How does a protein get a grip on the face of a β-sheet, where greasy side chains lie among threonines and charged groups? Burying the greasy ones is favorable, but any polar group that loses its water needs a new partner. That was the problem posed for a nanobody by this site on BamE, a bacterial outer membrane protein assembly factor.

The target sequence was: MRFTTLCLALSAFVLLACGPPSKHDILSKAETITTKSELEAELGSPSERSKLGPIETWTYQAKDGEVTFLITGDVVRLQATD

The starting nanobody was: EVQLVESGGGVVQPGGSLRLSCAASGFTGSIFDMYWYRQAAGIERELIASITSDGSTDYVDSVKGRFTISRDNSENTMYLQMNSLRAEDTGLYYCAAIITWPEPNGYGMRIYWGQGTLVTVSS

Predicted complex (target, then binder):
Amino acid sequence: MRFTTLCLALSAFVLLACGPPSKHDILSKAETITTKSELEAELGSPSERSKLGPIETWTYQAKDGEVTFLITGDVVRLQATD
Amino acid sequence: EVQLVESGGGVVQPGGSLRLSCAASGFTGSIFDMYWYRQAAGIERELIASITSDGSTDYVDSVKGRFTISRDNSENTMYLQMNSLRAEDTGLYYCAAIITWPEPNGYGMRIYWGQGTLVTVSS
Repeated sequence: MRFTTLCLALSAFVLLACGPPSKHDILSKAETITTKSELEAELGSPSERSKLGPIETWTYQAKDGEVTFLITGDVVRLQATD
Repeated sequence: EVQLVESGGGVVQPGGSLRLSCAASGFTGSIFDMYWYRQAAGIERELIASITSDGSTDYVDSVKGRFTISRDNSENTMYLQMNSLRAEDTGLYYCAAIITWPEPNGYGMRIYWGQGTLVTVSS
């Protein structure tokens, strides 16, 4: 139909680099995720993470901004965009 | 500008009580979760109590039964009632808050910190 923003990211090779996902794409993938391990499995490692005790923020870069998840312990509590 | 201002610290004898306040101002949107941290000399800052926007609370074991966290959402203020104070409770007490606000395509979110209020438990 049309060239999607989700290229052949399934490829194990870095030769098929895709552009970063949109904020919408990230939020859609995270819609039903409730745990830190699920989040990392679905979205991979964040671009930035910070931690102070049980409180963490994970920031993912998107082509149209950033998505930040608030995590307490193992639970994803809130997702926000800039 | 967003500000969190702690107050209520001071010098108190062992067994005494203090009530700390943390007032948030300078923002639009909502306060989500709020926290009290403390930092003793030579030790990293530690979380001691938390309260969610709907009032659920949690505490580390060392303060359970002695400290009570509460919040007044209409005044954007959080409190820490500290009873039966001990020498090991001496330290700089910080509040932290997660503040959210609407944006054209979603919400913003940020953690903010106060500058701390000093509690000294000494005979």

Every structure here was predicted, and every binding outcome was computed from those structures rather than measured. Residues are numbered sequentially along each chain, without an antibody numbering scheme.

In the starting model, the binder's CDR1 set F32 against the target's L70, R77 and L78, paired D33 with R77 in a salt bridge, and rested Y35 on I55. From CDR3, I98 met the target's L70, M109 lay across T68, L70, L78 and A80, and E103 sat against D82, while Y107 and G108 hydrogen-bonded to T81, backbone to backbone. Framework residues Y37, L47 and W113 covered the target's L52, P54 and I55. Each design was compared with the best one so far, the current lead, which at first was this nanobody.

With G108W+M109F applied, predicted binding was maintained, and the lead did not change. In CDR3, W108 kept a hydrogen bond to the target's T81 backbone and leaned on T81 and D82, while F109 extended the methionine's reach to the target's T57 and F69. The binder's Y107 lost its backbone bond to T81, however, which may have offset the added contact.

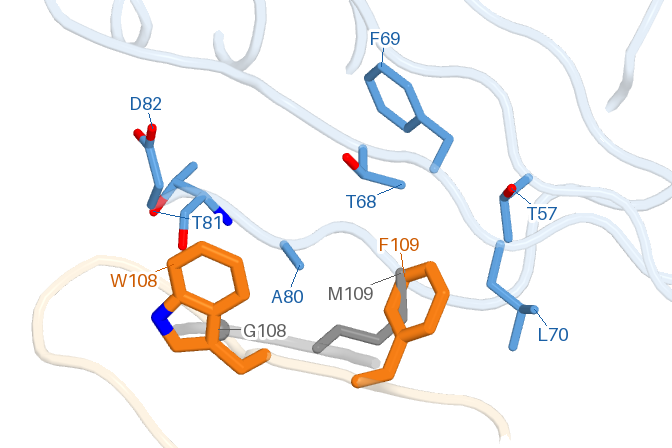
G108W+M109F is shown near target T57, F69, T81 and D82, with old side chains in gray, new ones in orange and target residues in blue. The close-ups each come from a single predicted structure, whose polar contacts are dashed; only those that persist from model to model count as bonds in the text.

By the model's reckoning, the D33T+I111D design was a weaker binder than the current lead. It could not be placed reliably on the target, so its new contacts were unknown. Threonine lacked the charge behind the CDR1 salt bridge to the target's R77, and aspartate put a charge where I111 in CDR3 had grazed the target's I55 and T57. Either could have been responsible.

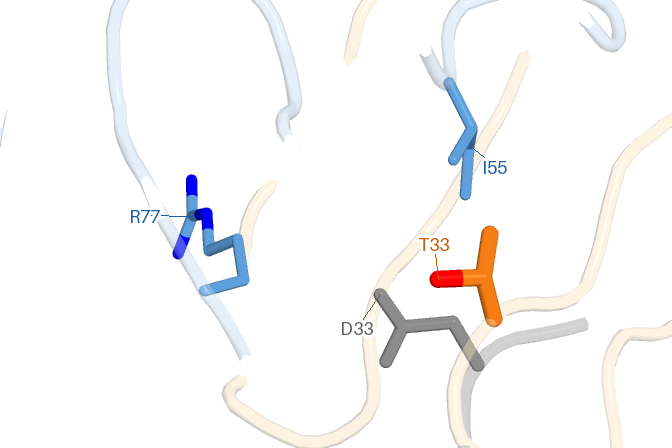
The D33T replacement is shown with target I55 and R77.

The binder carrying F32V underperformed the current lead in predicted binding. The phenylalanine had spanned the target's L70, R77 and L78, and with valine no dependable arrangement emerged. A short, branched side chain probably could not cover that patch.

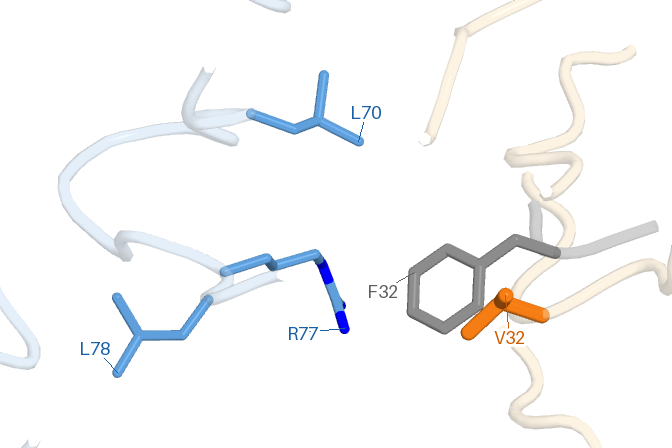
F32V is shown with target L70, R77 and L78.

Computed binding by the F32V+Y107N design trailed that of the current lead, and its position on the target was uncertain. The binder's Y107 had held the target's T81 through its backbone, which asparagine could in principle also do. Since F32V had been unfavorable alone, this said little about Y107N.

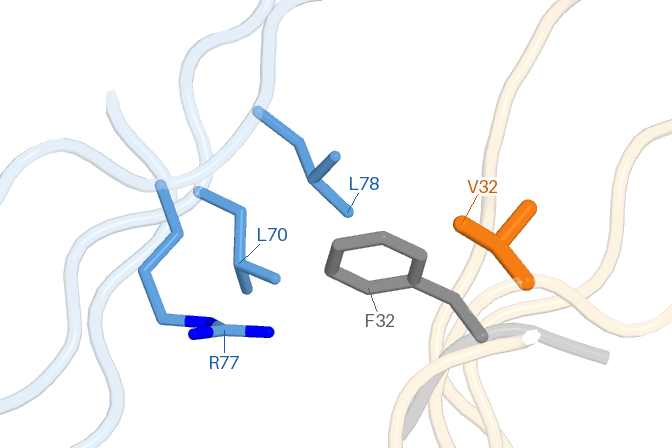
The F32V replacement of this pair appears beside target L70, R77 and L78.

For F32L+N105T, the computed verdict was detrimental, and the complex was left unresolved. Leucine kept the binder's position 32 hydrophobic but gave up the flat ring, whereas N105 in CDR3 had only brushed the target's T81. The lost ring was the likelier cause, though the two replacements were not separated.

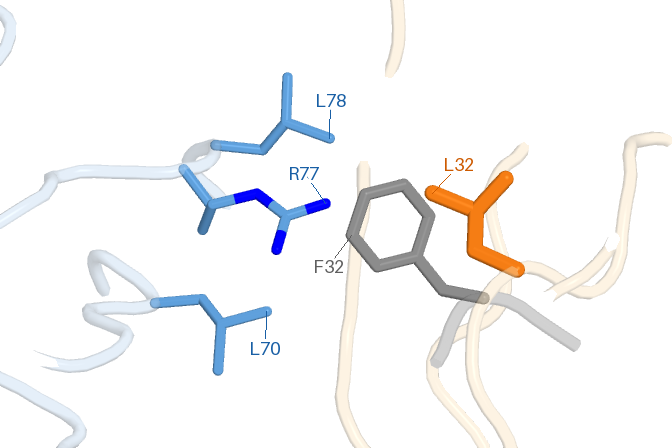
F32L is shown against target L70, R77 and L78.

With F32Y applied, predicted binding was reduced. Tyrosine kept the ring and added only a hydroxyl, yet the model could no longer seat the binder with confidence. Perhaps the patch formed by the target's L70, R77 and L78 offered that hydroxyl neither room nor a partner.

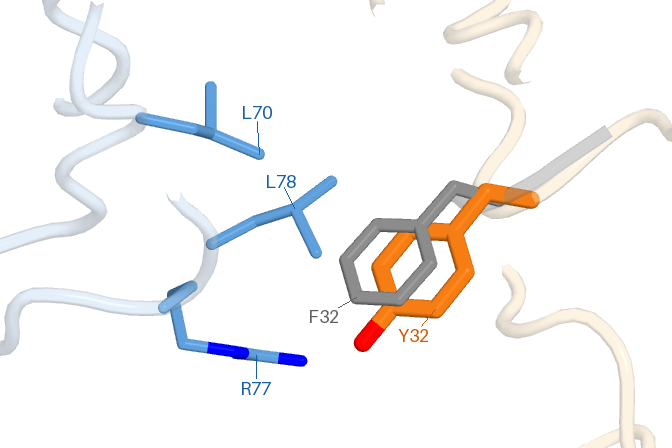
F32Y appears with target L70, R77 and L78.

By the model's reckoning, the E103R design was a stronger binder than the current lead, and it took over that role. The CDR3 glutamate had rested against the target's D82, acid beside acid. Arginine kept the contact and added a hydrogen bond to the D82 backbone, so relief of charge repulsion was a plausible reason, possibly helped by the new bond. Elsewhere, the binder's T52 came against the target's R77, while the binder's Y37 lost touch with I55 and G108 lost its backbone bond to T81.

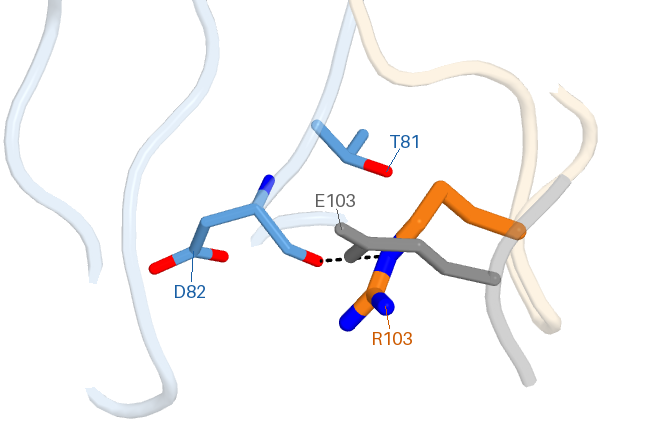
E103R is shown with target T81 and D82.

The binder carrying I98V+M109F matched the current lead in predicted binding, and neither replacement was kept. The smaller V98 still reached the target's L70, and F109 again added the target's T57 and F69. Touching more residues evidently did not guarantee a better design.

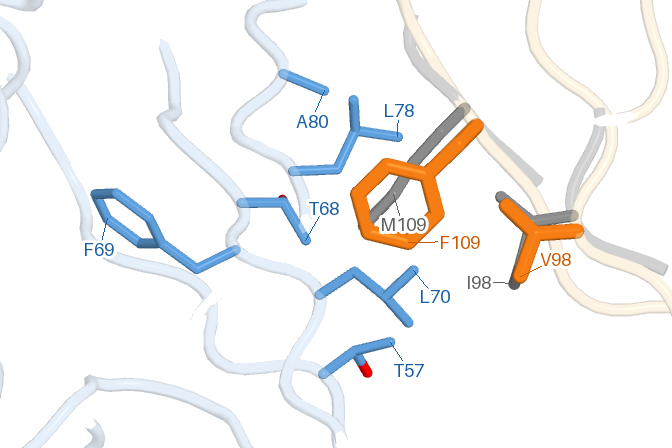
I98V+M109F is shown with target T57, T68, F69, L70, L78 and A80.

Modelled binding by the F32V design, now on the E103R background, trailed that of the current lead by a wide margin. Without the ring over the target's L70, R77 and L78, the placement again became unreliable. The arginine in CDR3 apparently could not make up for that loss in CDR1.

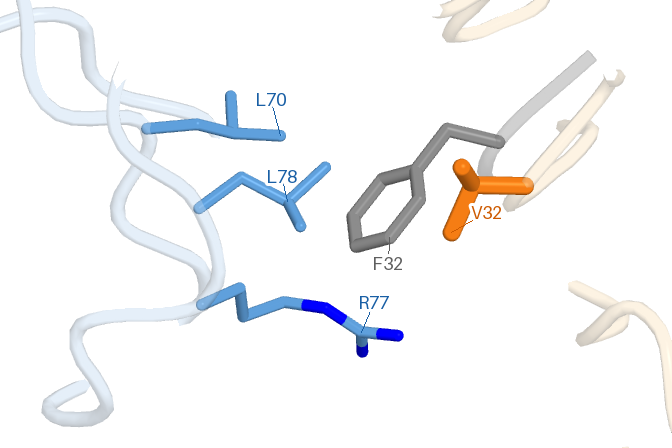
F32V is drawn beside target L70, R77 and L78.

For M109S, the computed verdict was strongly detrimental. The binder's methionine had stretched over the target's T68, L70, L78 and A80, and serine yielded no trustworthy complex. Since phenylalanine had been tolerated in paired replacements, the position seemed to need hydrophobic bulk more than methionine itself.

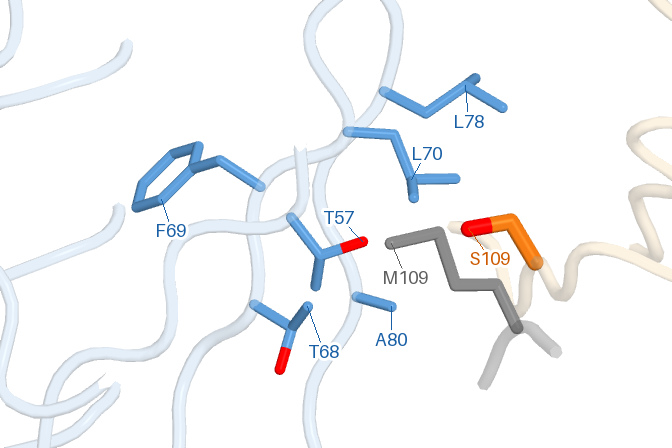
M109S is shown with target T68, L70, L78, A80 and their neighbors.

With N105Q applied, binding was expected to stay about the same, and the lead stood. The binder's asparagine had skimmed the target's K23, L27 and T81. The longer glutamine lay against the target's H24 and hydrogen-bonded to its backbone, while its own backbone bonded to T81. Such bonds may only have repaid the cost of displacing water.

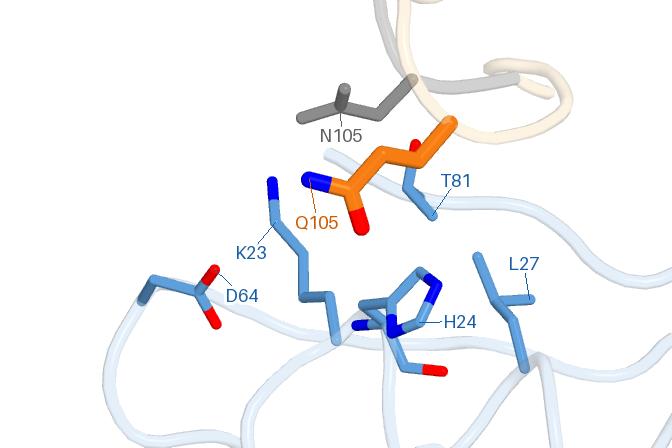
N105Q appears among target K23, H24, L27, D64 and T81.

By the model's reckoning, the F32Q+R103K design was a far weaker binder than the current lead, with no settled position on the target. Lysine preserved the positive charge that had faced the target's D82, whereas glutamine put a polar amide where the ring had met the target's leucines. Earlier designs pointed to F32Q, although R103K could have contributed.

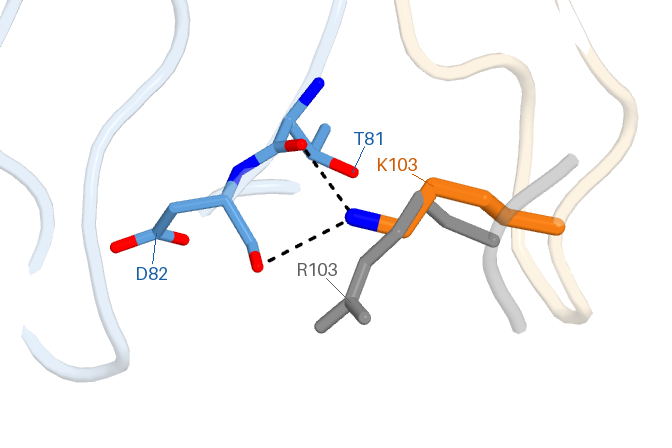
The R103K replacement is shown with target T81 and D82.

The binder carrying S53W+R103Y fell far short of the current lead in predicted binding. In CDR2, a small serine at the fringe of the target's R77 became a bulky tryptophan, while CDR3 lost the arginine that had bonded to the target's D82 backbone. Crowding was conceivable, but without a credible complex neither replacement could be singled out.

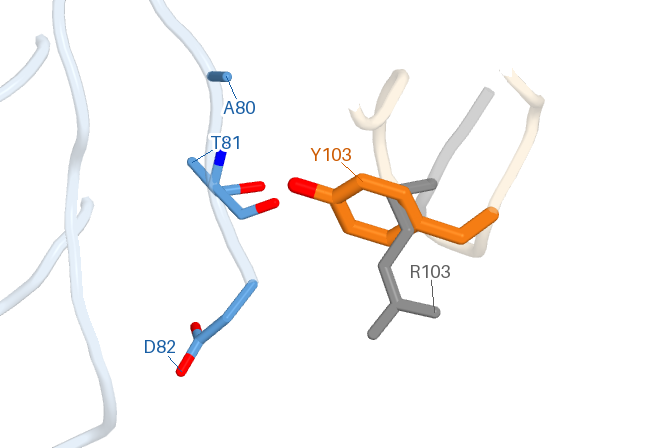
R103Y is shown near target A80, T81 and D82, with the variant laid onto the earlier design's pose.

Predicted binding by the Y35V+I111Y design trailed that of the current lead. The binder lost the ring that had rested on the target's I55 and gained one where I111 had lightly met the target's T57. The new geometry was uncertain, so a gap at the first site and crowding at the second both remained possible.

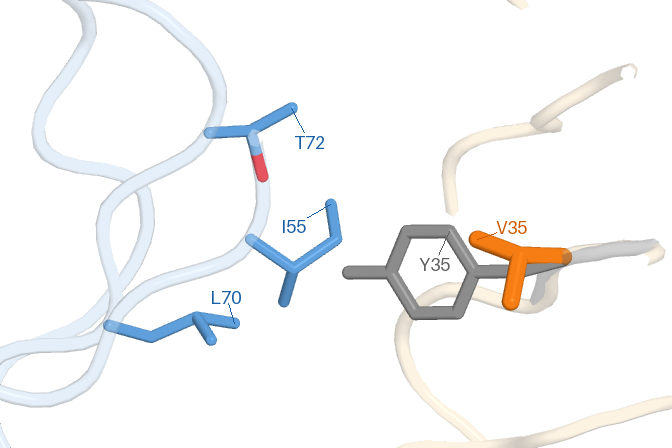
Y35V is superimposed on the earlier design's pose beside target I55, L70 and T72.

For G106P, the computed verdict was strongly detrimental, and the binder could not be reliably positioned. Contacts did not explain this, because the glycine had made no lasting one with the target. Glycine permits backbone angles that proline forbids, so the replacement may have distorted the stretch of CDR3 that presented Y107 and M109.

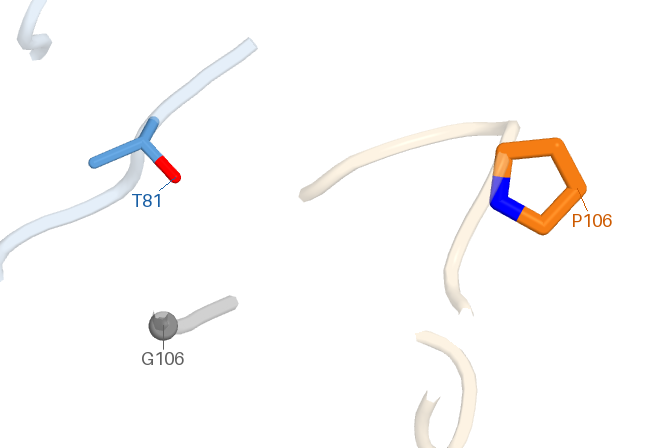
G106P is overlaid on the earlier design's pose near target T81.

With N105G applied, predicted binding was maintained, and the lead again stayed. The binder's faint contacts with the target's K23, L27 and T81 dwindled to a brush with L27. Neither lengthening this side chain nor removing it had mattered much, which suggested that it carried little of the interface.

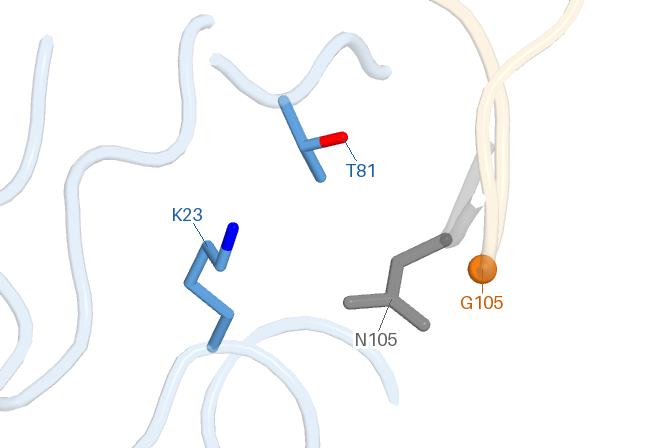
N105G is shown with target K23 and T81.

By the model's reckoning, the T52Y+I98T design was a stronger binder than the current lead, and both replacements were carried forward. In CDR2, Y52 kept the threonine's contact with the target's R77 and also reached T72. In CDR3, T98 still met the target's L70, and M109 gained contact with T57. An aromatic ring suits the flat end of an arginine and offered a reasonable explanation, but its effect was not isolated from that of I98T.

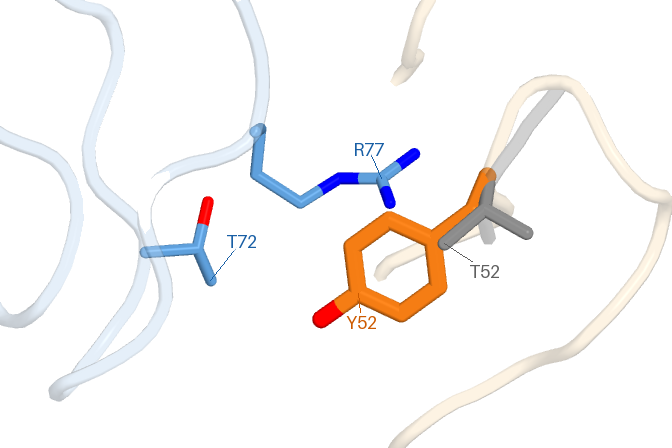
The T52Y replacement is shown with target T72 and R77.

The binder carrying F32D+M109F greatly underperformed the current lead in predicted binding, and its contacts could not be assigned. Aspartate might have seemed a partner for the target's R77, but it also brought a charge toward L70 and L78 and removed the ring. M109F had been tolerated in other pairs, so F32D was the more probable cause.

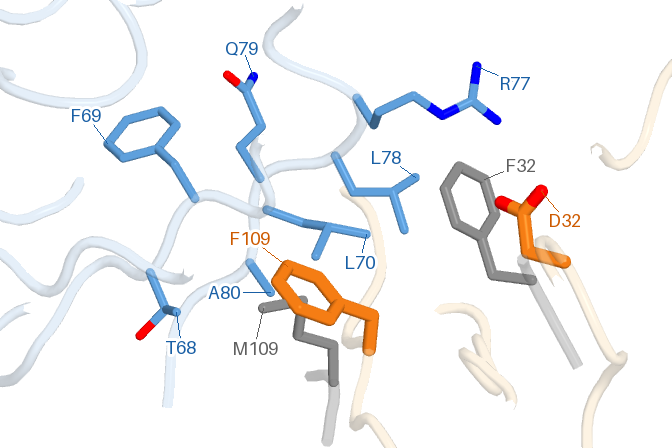
F32D+M109F appears with target T68, L70, R77, L78, A80 and their neighbors.

Computed binding by the Y52F+R103V design surpassed that of the current lead, and it became the new lead. The binder's F52 held the target's T72 and R77 without a hydroxyl. In the previous lead, R103 had bonded to the target's D82 backbone but also sat near the target's positively charged K23. Valine gave up that bond and nestled against T81 and D82, while the binder's M109 lost contact with the target's T57. A neutral side chain may have suited a spot near both an acid and a base, although the two replacements were only assessed together.

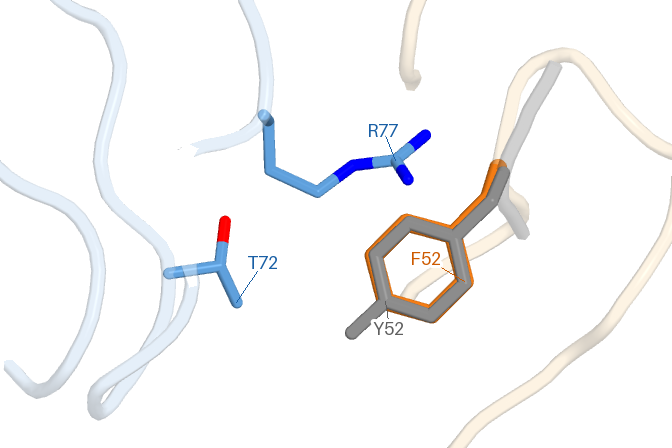
The Y52F replacement is shown with target T72 and R77.

That design was the best of the series. It differed from the start by T52F+I98T+E103V, ranked far above it in predicted binding, and had a confidently modelled interface.

Its sequence was: EVQLVESGGGVVQPGGSLRLSCAASGFTGSIFDMYWYRQAAGIERELIASIFSDGSTDYVDSVKGRFTISRDNSENTMYLQMNSLRAEDTGLYYCAATITWPVPNGYGMRIYWGQGTLVTVSS

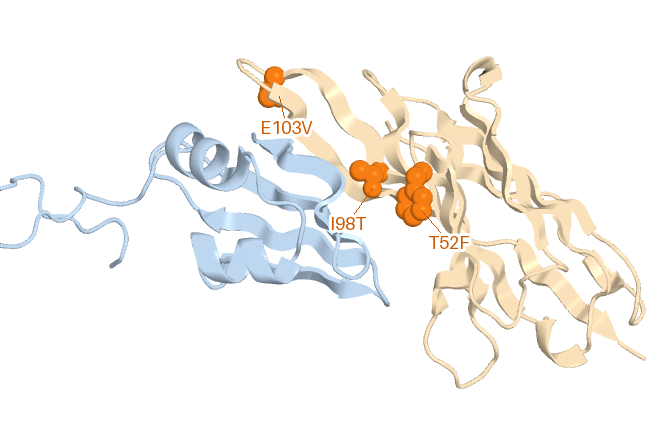
The whole final complex is shown with the target in pale blue, the binder in pale orange and the side chains that differ from the start as orange spheres.

So what did this target want from a binder? The predictions favored hydrophobic cover over the target's L70 and L78, supplied by phenylalanine at binder position 32 and a large nonpolar side chain at 109, where methionine sufficed. Around the target's R77, they favored keeping the binder's D33 salt bridge and having an aromatic ring at 52, though both lessons came from paired replacements. At binder position 103, arginine did better than glutamate, and the best design carried a small, neutral valine. That design also kept the Y107 backbone bond to the target's T81, and it covered the target's L52, P54 and I55 with Y35, Y37, L47 and W113.

Binder positions 98 and 105 appeared more forgiving. The predictions argued against every replacement tried for F32, even tyrosine, and against a small polar residue at 109, an acid at 103 and a proline at 106.